Mutating a minibinder against a thioesterase domain-containing protein

A leucine on a helix near the N-terminus of the target, a thioesterase domain-containing protein, offered the starting minibinder both a hydrophobic side chain and a backbone open to hydrogen bonding. All structures and effects on binding described here were inferred by computation, and none was observed experimentally.

Target sequence: MIFPANLTLDTLNNLGKGSMTDFLDIKFTKIGEDYLEATMPVDSRTKQPLGLLHGGANIVLAETLGSVAATCLVDHQKQYCVGLEINANHLKSVKAGYVTGITKPIHIGKKTQVWEIKIYTDQKELSCISRITMAVIDKK

Starting binder, 68 residues: RQLTYEEALAALRAYAEPRRGRGDPYELRQFLVFTLGAAAIPYGEELYAAVSDLLSDDERADFRYFIQ

Folding the sequences together gives this model.
């Protein structure tokens, strides 16, 4: 288990209370040994004008997963994380239901972390592949 | 393993004392989620009562919102 032993879904889901994460109804659903899982609805909040899941909404889900996961791995008394770069390839359109994102570490360094995010349809098909680089910043 | 109430309170006091009335509500929320974790919700009201005098107005409001 790479995440803090006292981390729970309830506290993770309260982190975003009142923010974009909450507005889009992004919910963390699993804390694994080396991954976090979250869902996002495909509805009027997350769709683009032609009625498909917006690629940008996928990126919000990916950013949320990667940044929360990275933040779990730093000493919050001394450090915080900020996103440096995110990229994504949108592989399959989605028109309804939910998507499920899973983030796993690629690199956990002292100054940077790199996380992979895979986003799946309700039919378990890969819809988006993303990678985020997080900077680890010392608090002054 | 989950922190006991006493462990969670000690950690929260250690966080709040140096900030005394001048803390940032976003920073407090991250502390509750990532440092206290599981203890932050079931002990939330007792923890709030024990440290509220150390918190800023914005921290008190956010803490109460967080534990609802």
């Amino acid at each position: 288990m790479i995440f803090p032993a006292n981390l729970t879904l309830d506290t993770l889901n309260n982190l975003g209370k009142g923010s974009m994460t909450d507005f889009l109804d992004i919910k963390f659903t699993k804390i694994g040994e080396d991954y976090l899982e979250a869902t996002m609805p495909v509805d009027s909040r997350t769709k683009q004008p032609l009625g498909l899941l917006h690629g940008g909404a996928n990126i919000v889900l990916a950013e949320t997963l990667g940044s929360v996961a990275a933040t779990c791995l730093v000493d919050h008394q001394k450090q915080y994380c900020v996103g440096l770069e995110i990229n994504a390839n949108h592989l399959k359109s989605v028109k309804a239901g939910y998507v499920t994102g899973i983030t796993k570490p690629i690199h956990i360094g002292k100054k940077t972390q790199v996380w992979e995010i895979k986003i799946y349809t309700d039919q378990k098909e890969l819809s988006c592949i993303s990678r985020i680089t997080m900077a680890v910043i010392d608090k002054k | 393993r989950q922190l006991t109430y006493e462990e969670a309170l000690a950690a929260l006091r250690a966080y709040a004392e140096p900030r005394r009335g001048r803390g940032d509500p976003y920073e407090l929320r991250q502390f509750l989620v990532f440092t206290l974790g599981a203890a932050a919700i079931p002990y939330g009201e007792e923890l709030y009562a024990a440290v509220s005098d150390l918190l800023s107005d914005d921290e008190r409001a956010d803490f109460r919102y967080f534990i609802q």

That leucine, target L15, lay against R29, V33 and F34 of the binder's second helix. Nearby, the binder hydrogen-bonded to target N6, N14 and K17. Mutated positions below always belong to the binder.

The first candidate was R29L+A38S. R29 had hydrogen-bonded to the backbone of target N14, L15 and K17, while A38, in the third helix, had a backbone-to-backbone bond with target N6. The candidate ranked worse. It had no reliable pose, possibly because a leucine side chain cannot donate arginine's hydrogen bonds.

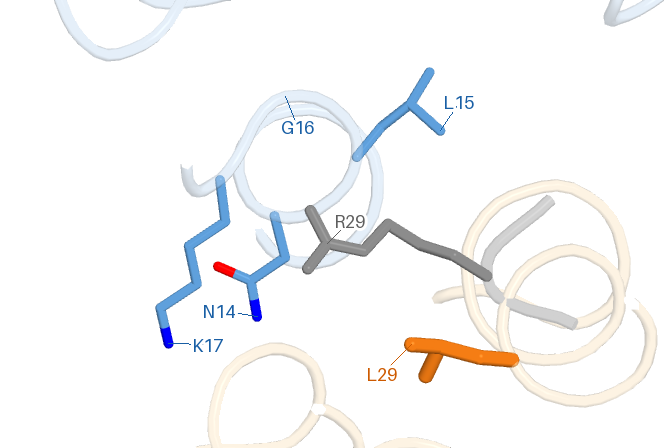
R29L laid onto the earlier design's pose near target N14, L15 and K17, with the old side chain gray, the new one orange and target residues blue. Dashes in these pictures mark polar contacts in a single prediction; only those that persist from model to model count as bonds in the text.

F34Y+A38G changed the ring resting on target L15, T71, C72 and H76, together with the alanine bonded to N6. The modelled interface improved greatly, and both mutations were kept. Y34 also reached target V68, G38 retained the backbone bond, and binder F66 gained target T11. Tyrosine may have filled the patch more fully, or glycine allowed a closer approach.

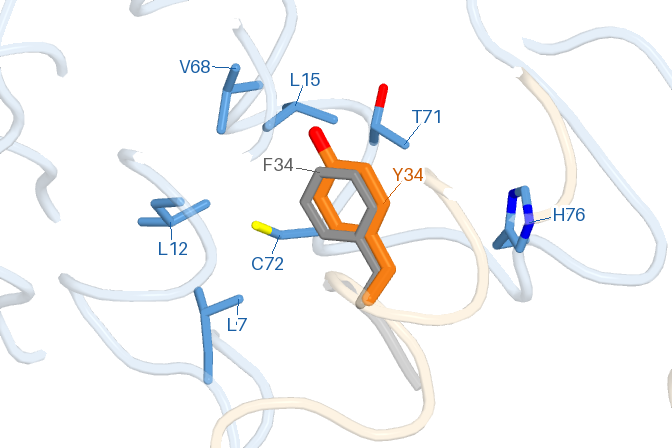
F34Y among target L15, V68, T71, C72 and H76.

R29A+T35D altered the arginine, now bonded to the backbone of target L15 and K17, and a threonine whose backbone bonded to target N6. It ranked far lower than the best design so far. No dependable arrangement emerged; alanine's lack of reach and the added negative charge were both possible causes.

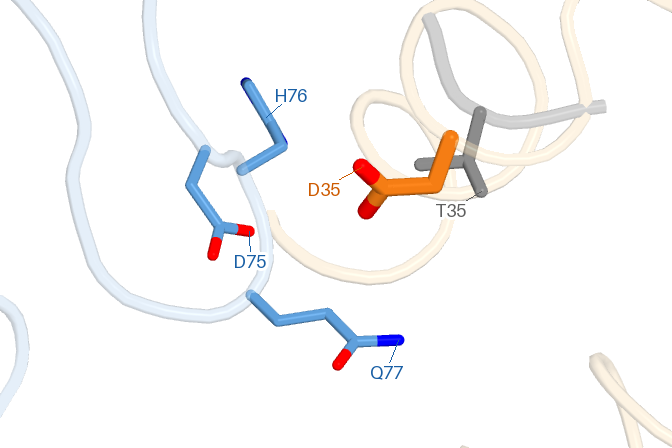
T35D beside target D75, H76 and Q77.

In E27D+R29G, the same arginine changed along with a second-helix glutamate that only grazed target K139. The modelled interface deteriorated sharply, leaving the binder's position uncertain. Glycine offered no side-chain bonds and may also have loosened the helix.

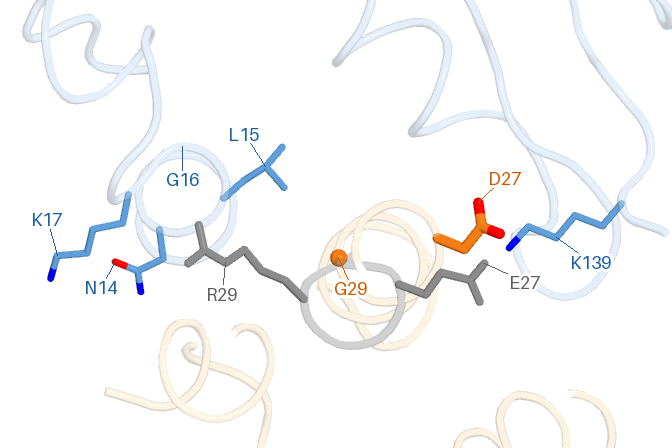
E27D and R29G with target N14, L15, K17 and K139.

I41V+Y65N involved a third-helix isoleucine lying against target D10 and T11, and a fourth-helix tyrosine that leaned on target K17 and made a backbone bond to it. This candidate ranked much worse. V41 held its contacts, but N65 merely brushed target K17 and G18, and binder F66 lost target T11. The ring may have steadied this edge of the interface.

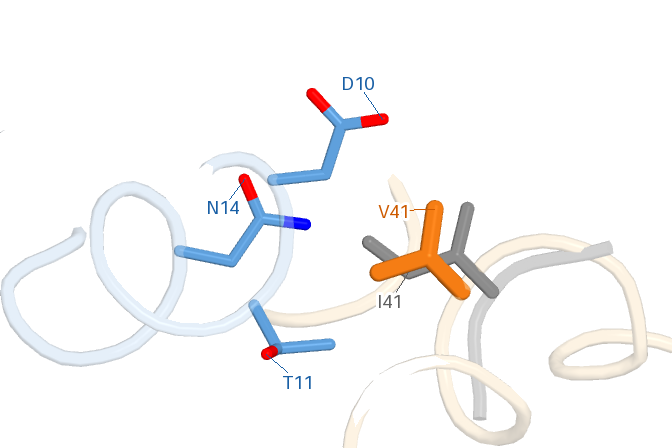
I41V near target D10, T11 and N14.

G37P+G38Q replaced a loop glycine lightly touching target N6, T8 and T11, and the next glycine, bonded to N6. The result ranked far lower, with no convincing placement. A rigid proline and a long glutamine plausibly distorted a turn that ran close to the target.

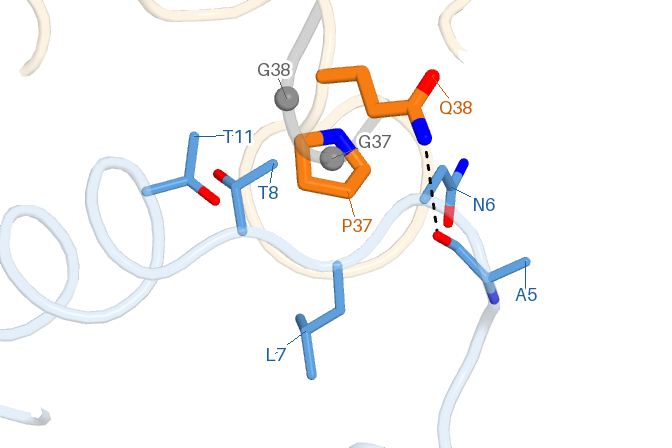
G37P and G38Q beside target N6, T8 and T11.

V33I+Y65F modified the valine seated on target T11, L12 and L15, and the tyrosine on target K17. Here the modelled interface deteriorated severely, and no pose could be trusted. An extra methyl may have crowded the valine's seat, or the tyrosine hydroxyl may have mattered; the pair left this unresolved.

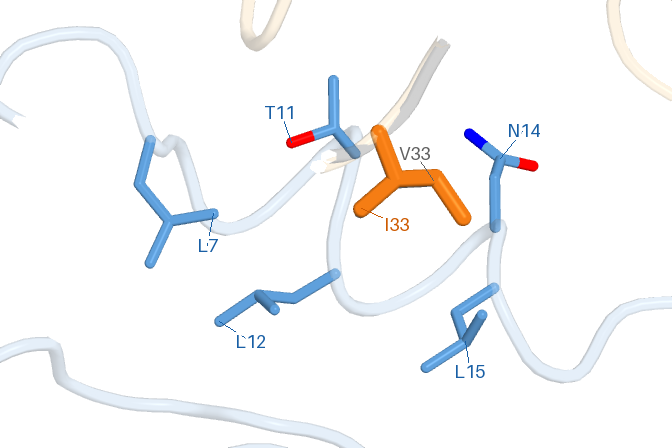
V33I against target T11, L12 and L15.

L36I changed a second-helix residue whose backbone hydrogen-bonded to target N6. It ranked better and was carried forward. I36 made the same bond, so the contacts did not explain the gain.

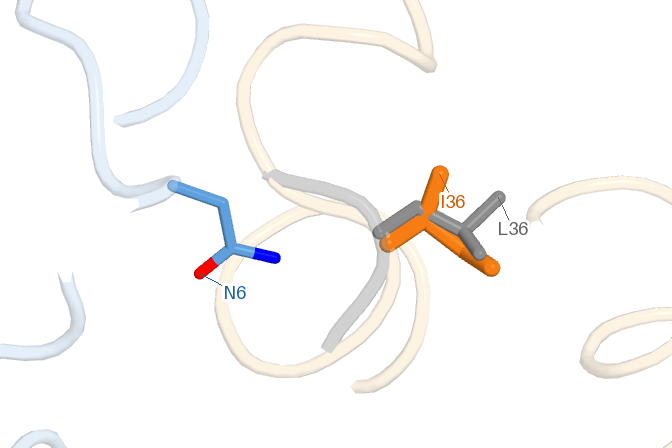
L36I next to target N6.

Q30F+P42K exchanged a second-helix glutamine hydrogen-bonded to target H76 and a third-helix proline with no lasting target contact. The modelled interface improved, making this the best design so far. F30 spread over target L15, T71 and H76, while K42 made no persistent contact. Binder E27 regained its original salt bridge to target K139, and I41 reached target N14. Either added hydrophobic packing or relief of proline's strain on the helix could have contributed.

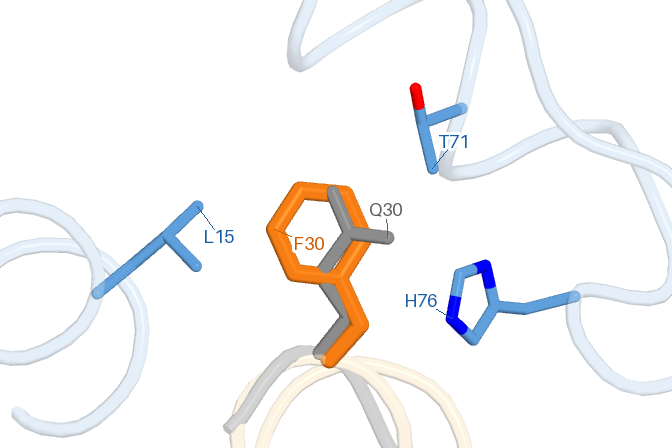
Q30F with target L15, T71 and H76.

Y34E acted alone on the tyrosine covering target L15, T71 and C72. It ranked far worse and lacked a credible pose. Exchanging a broad ring for a charged carboxylate probably suited this largely nonpolar patch poorly.

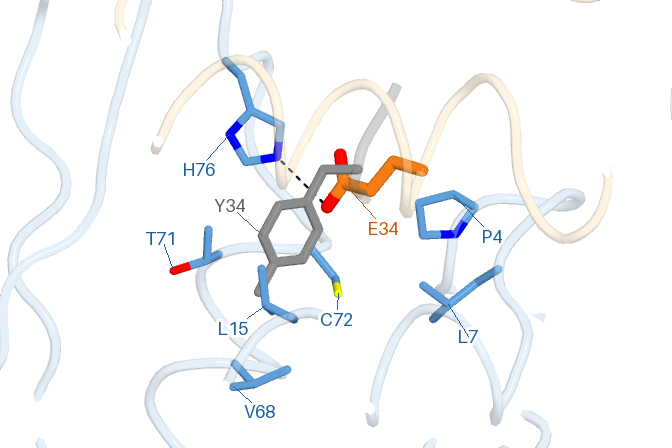
Y34E facing target L15, V68, T71 and C72.

R29I changed only the arginine that lay along target L15 and K17 and bonded to their backbone. The modelled interface deteriorated markedly. I29 scarcely met L15 and made neither bond, although binder F31 gained target H76. This isolated change suggested that hydrophobic bulk could not replace arginine's reach and hydrogen bonding.

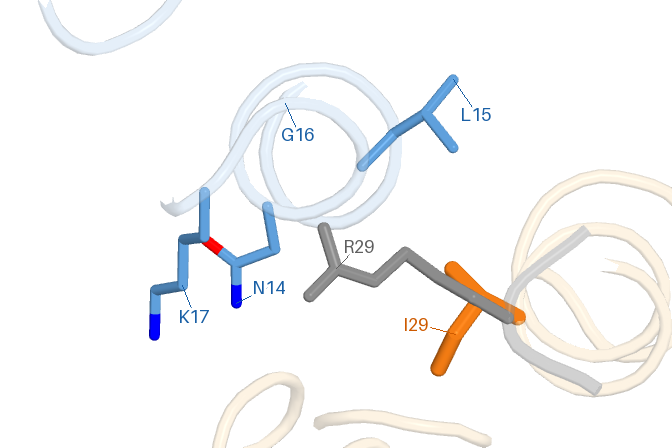
R29I near target N14, L15, G16 and K17.

F31Y+G38S combined changes to a second-helix ring on target Q77 and the glycine bonded to target N6. The candidate ranked much lower. Y31 added target H76, but S38 touched target T8 in place of the N6 bond, and binder Q2 and I36 lost their bonds to N6 too. Serine may have displaced the turn, although tyrosine's part was not separated.

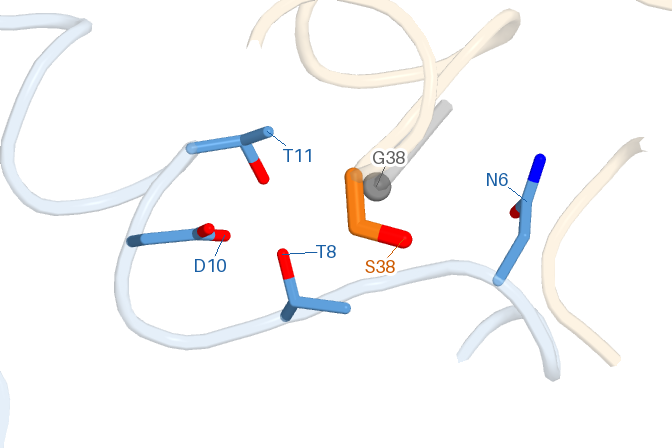
G38S with target N6, T8, D10 and T11.

F30A+F31L replaced the ring on target L15, T71 and H76 and its neighbor on target Q77. It ranked about the same and was not adopted. A30 kept only H76, L31 still met Q77, and binder Q2 lost its bond to target N6. Neither ring appeared essential, which cautioned against crediting F30's packing for the earlier gain.

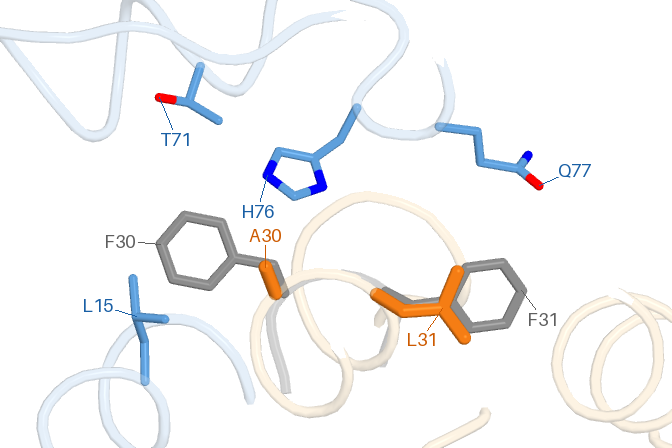
F30A and F31L beside target L15, T71, H76 and Q77.

Y34N+Q68W altered the tyrosine on target L15, T71 and C72 and the binder's terminal glutamine, which skimmed target K17. The modelled interface deteriorated greatly, with no well-defined pose. Small, polar asparagine probably left the patch uncovered, in keeping with Y34E, though tryptophan may have contributed.

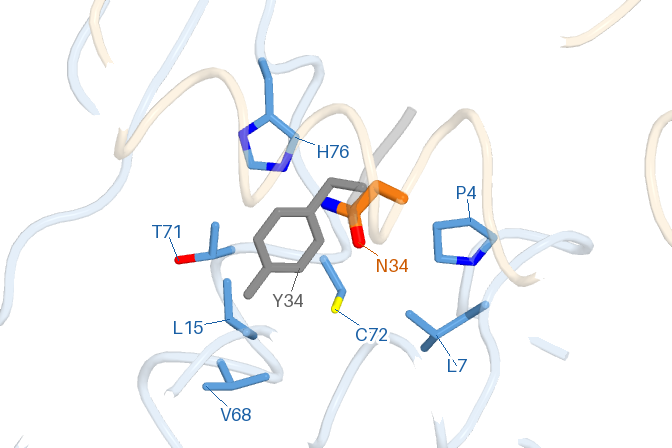
Y34N facing target L15, V68, T71 and C72.

L3S+F66T changed a loop leucine in faint contact with target N6 and a fourth-helix phenylalanine that covered target T11 and N14, with a backbone bond to N14. It ranked far lower, and the binder could not be placed reliably. Losing the ring seemed the likelier cause, though L3 may have supported the binder's fold.

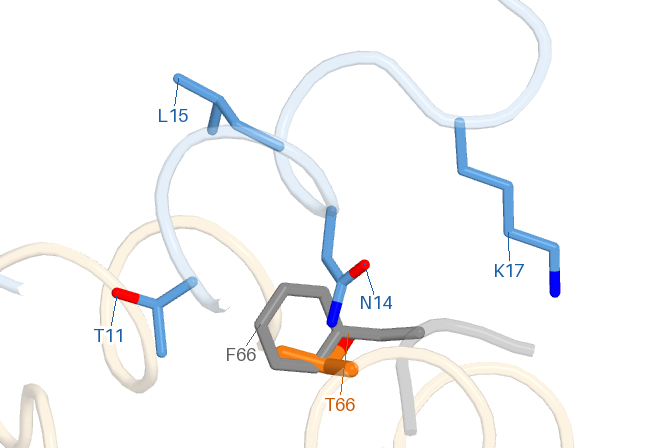
F66T near target T11, N14, L15 and K17.

L3N+I36R paired that loop leucine with the isoleucine bonded through its backbone to target N6. This candidate ranked much worse and yielded no trustworthy complex. Arginine has the same backbone groups, so replacing nonpolar side chains may instead have disturbed the structure presenting them.

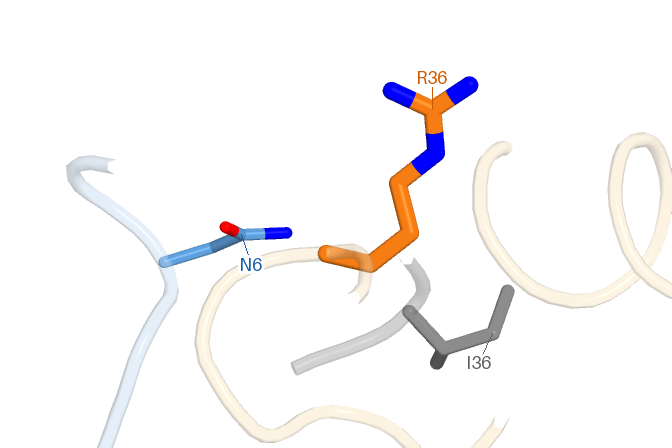
I36R laid onto the earlier design's pose beside target N6.

R29N+G38P changed the residues bonded to the backbone of target L15 and K17, and of target N6, respectively. The modelled interface deteriorated steeply, and the pose was unresolved. Asparagine was probably too short to stand in for arginine, and proline has no backbone amide hydrogen to donate.

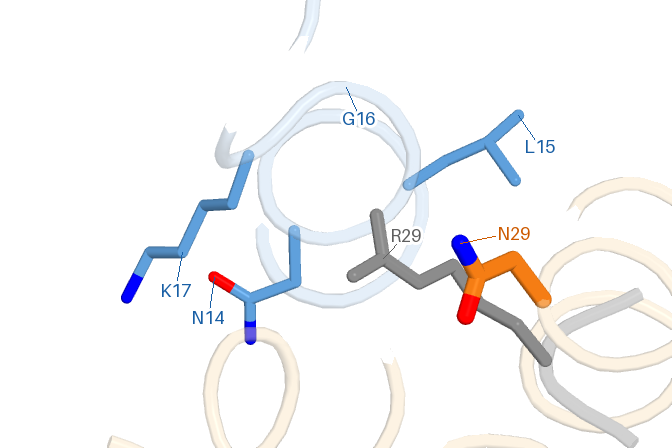
R29N with target N14, L15, G16 and K17.

T35M+F66I replaced the threonine bonded to target N6 and the ring on target T11 and N14. It ranked far worse. M35 kept the bond and added target H76, while I66 touched target N14 and K17 but lost T11 and the N14 bond. Binder V33 picked up target L12, but I41 left D10 and T11, and Q2 stopped packing against N6. Branched isoleucine may have fitted less well than a flat ring, shifting its neighbors.

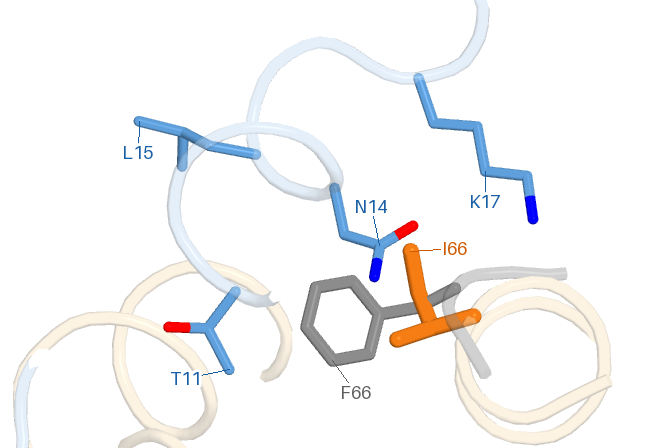
F66I near target T11, N14, L15 and K17.

R29W+F66D substituted the arginine on target L15 and K17 and the phenylalanine on target T11 and N14. The candidate ranked much lower, with no secure pose. Tryptophan probably could not reproduce arginine's bonds, and aspartate put charge where a ring had packed.

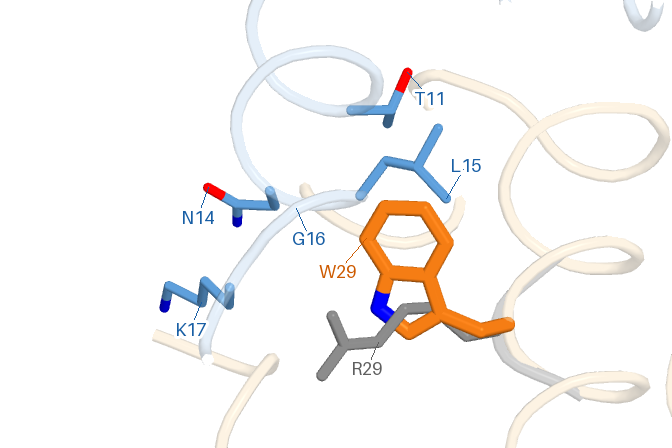
R29W laid onto the earlier design's pose near target N14, L15 and K17.

The best design overall carried Q30F+F34Y+L36I+A38G+P42K. It ranked far better than the start and had a confidently predicted interface.

Final binder: RQLTYEEALAALRAYAEPRRGRGDPYELRFFLVYTIGGAAIKYGEELYAAVSDLLSDDERADFRYFIQ

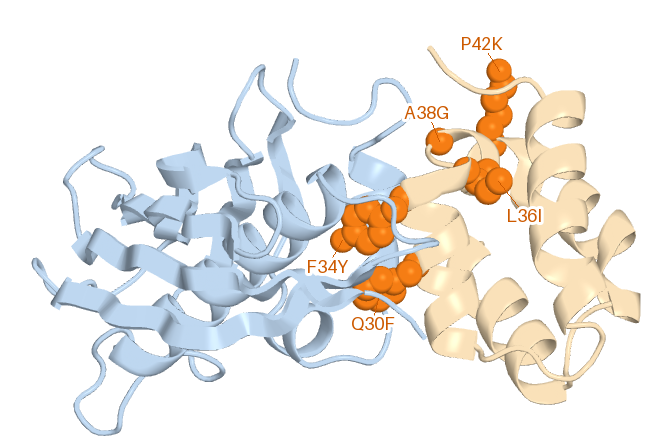
The final complex, with the target pale blue, the binder pale orange and side chains differing from the start as orange spheres.

For this target, the predictions favored arginine at binder position 29, bonded to the backbone of target L15 and K17, and an aromatic ring at 34, over target L15, T71 and C72. Single mutations supported both preferences. Paired mutations gave less certain support for valine at 33, tyrosine at 65 against target K17, and phenylalanine at 66 against target T11 and N14.

Around target N6, the predictions favored intact backbone bonds from binder positions 35, 36 and 38, with isoleucine at 36 and glycine at 38. Positions 30 and 31 tolerated smaller nonpolar side chains. The changes to avoid, on this computed evidence, were replacing R29, putting charged or small polar residues at 34 or 66, and introducing proline or larger side chains into the turn at 37 and 38.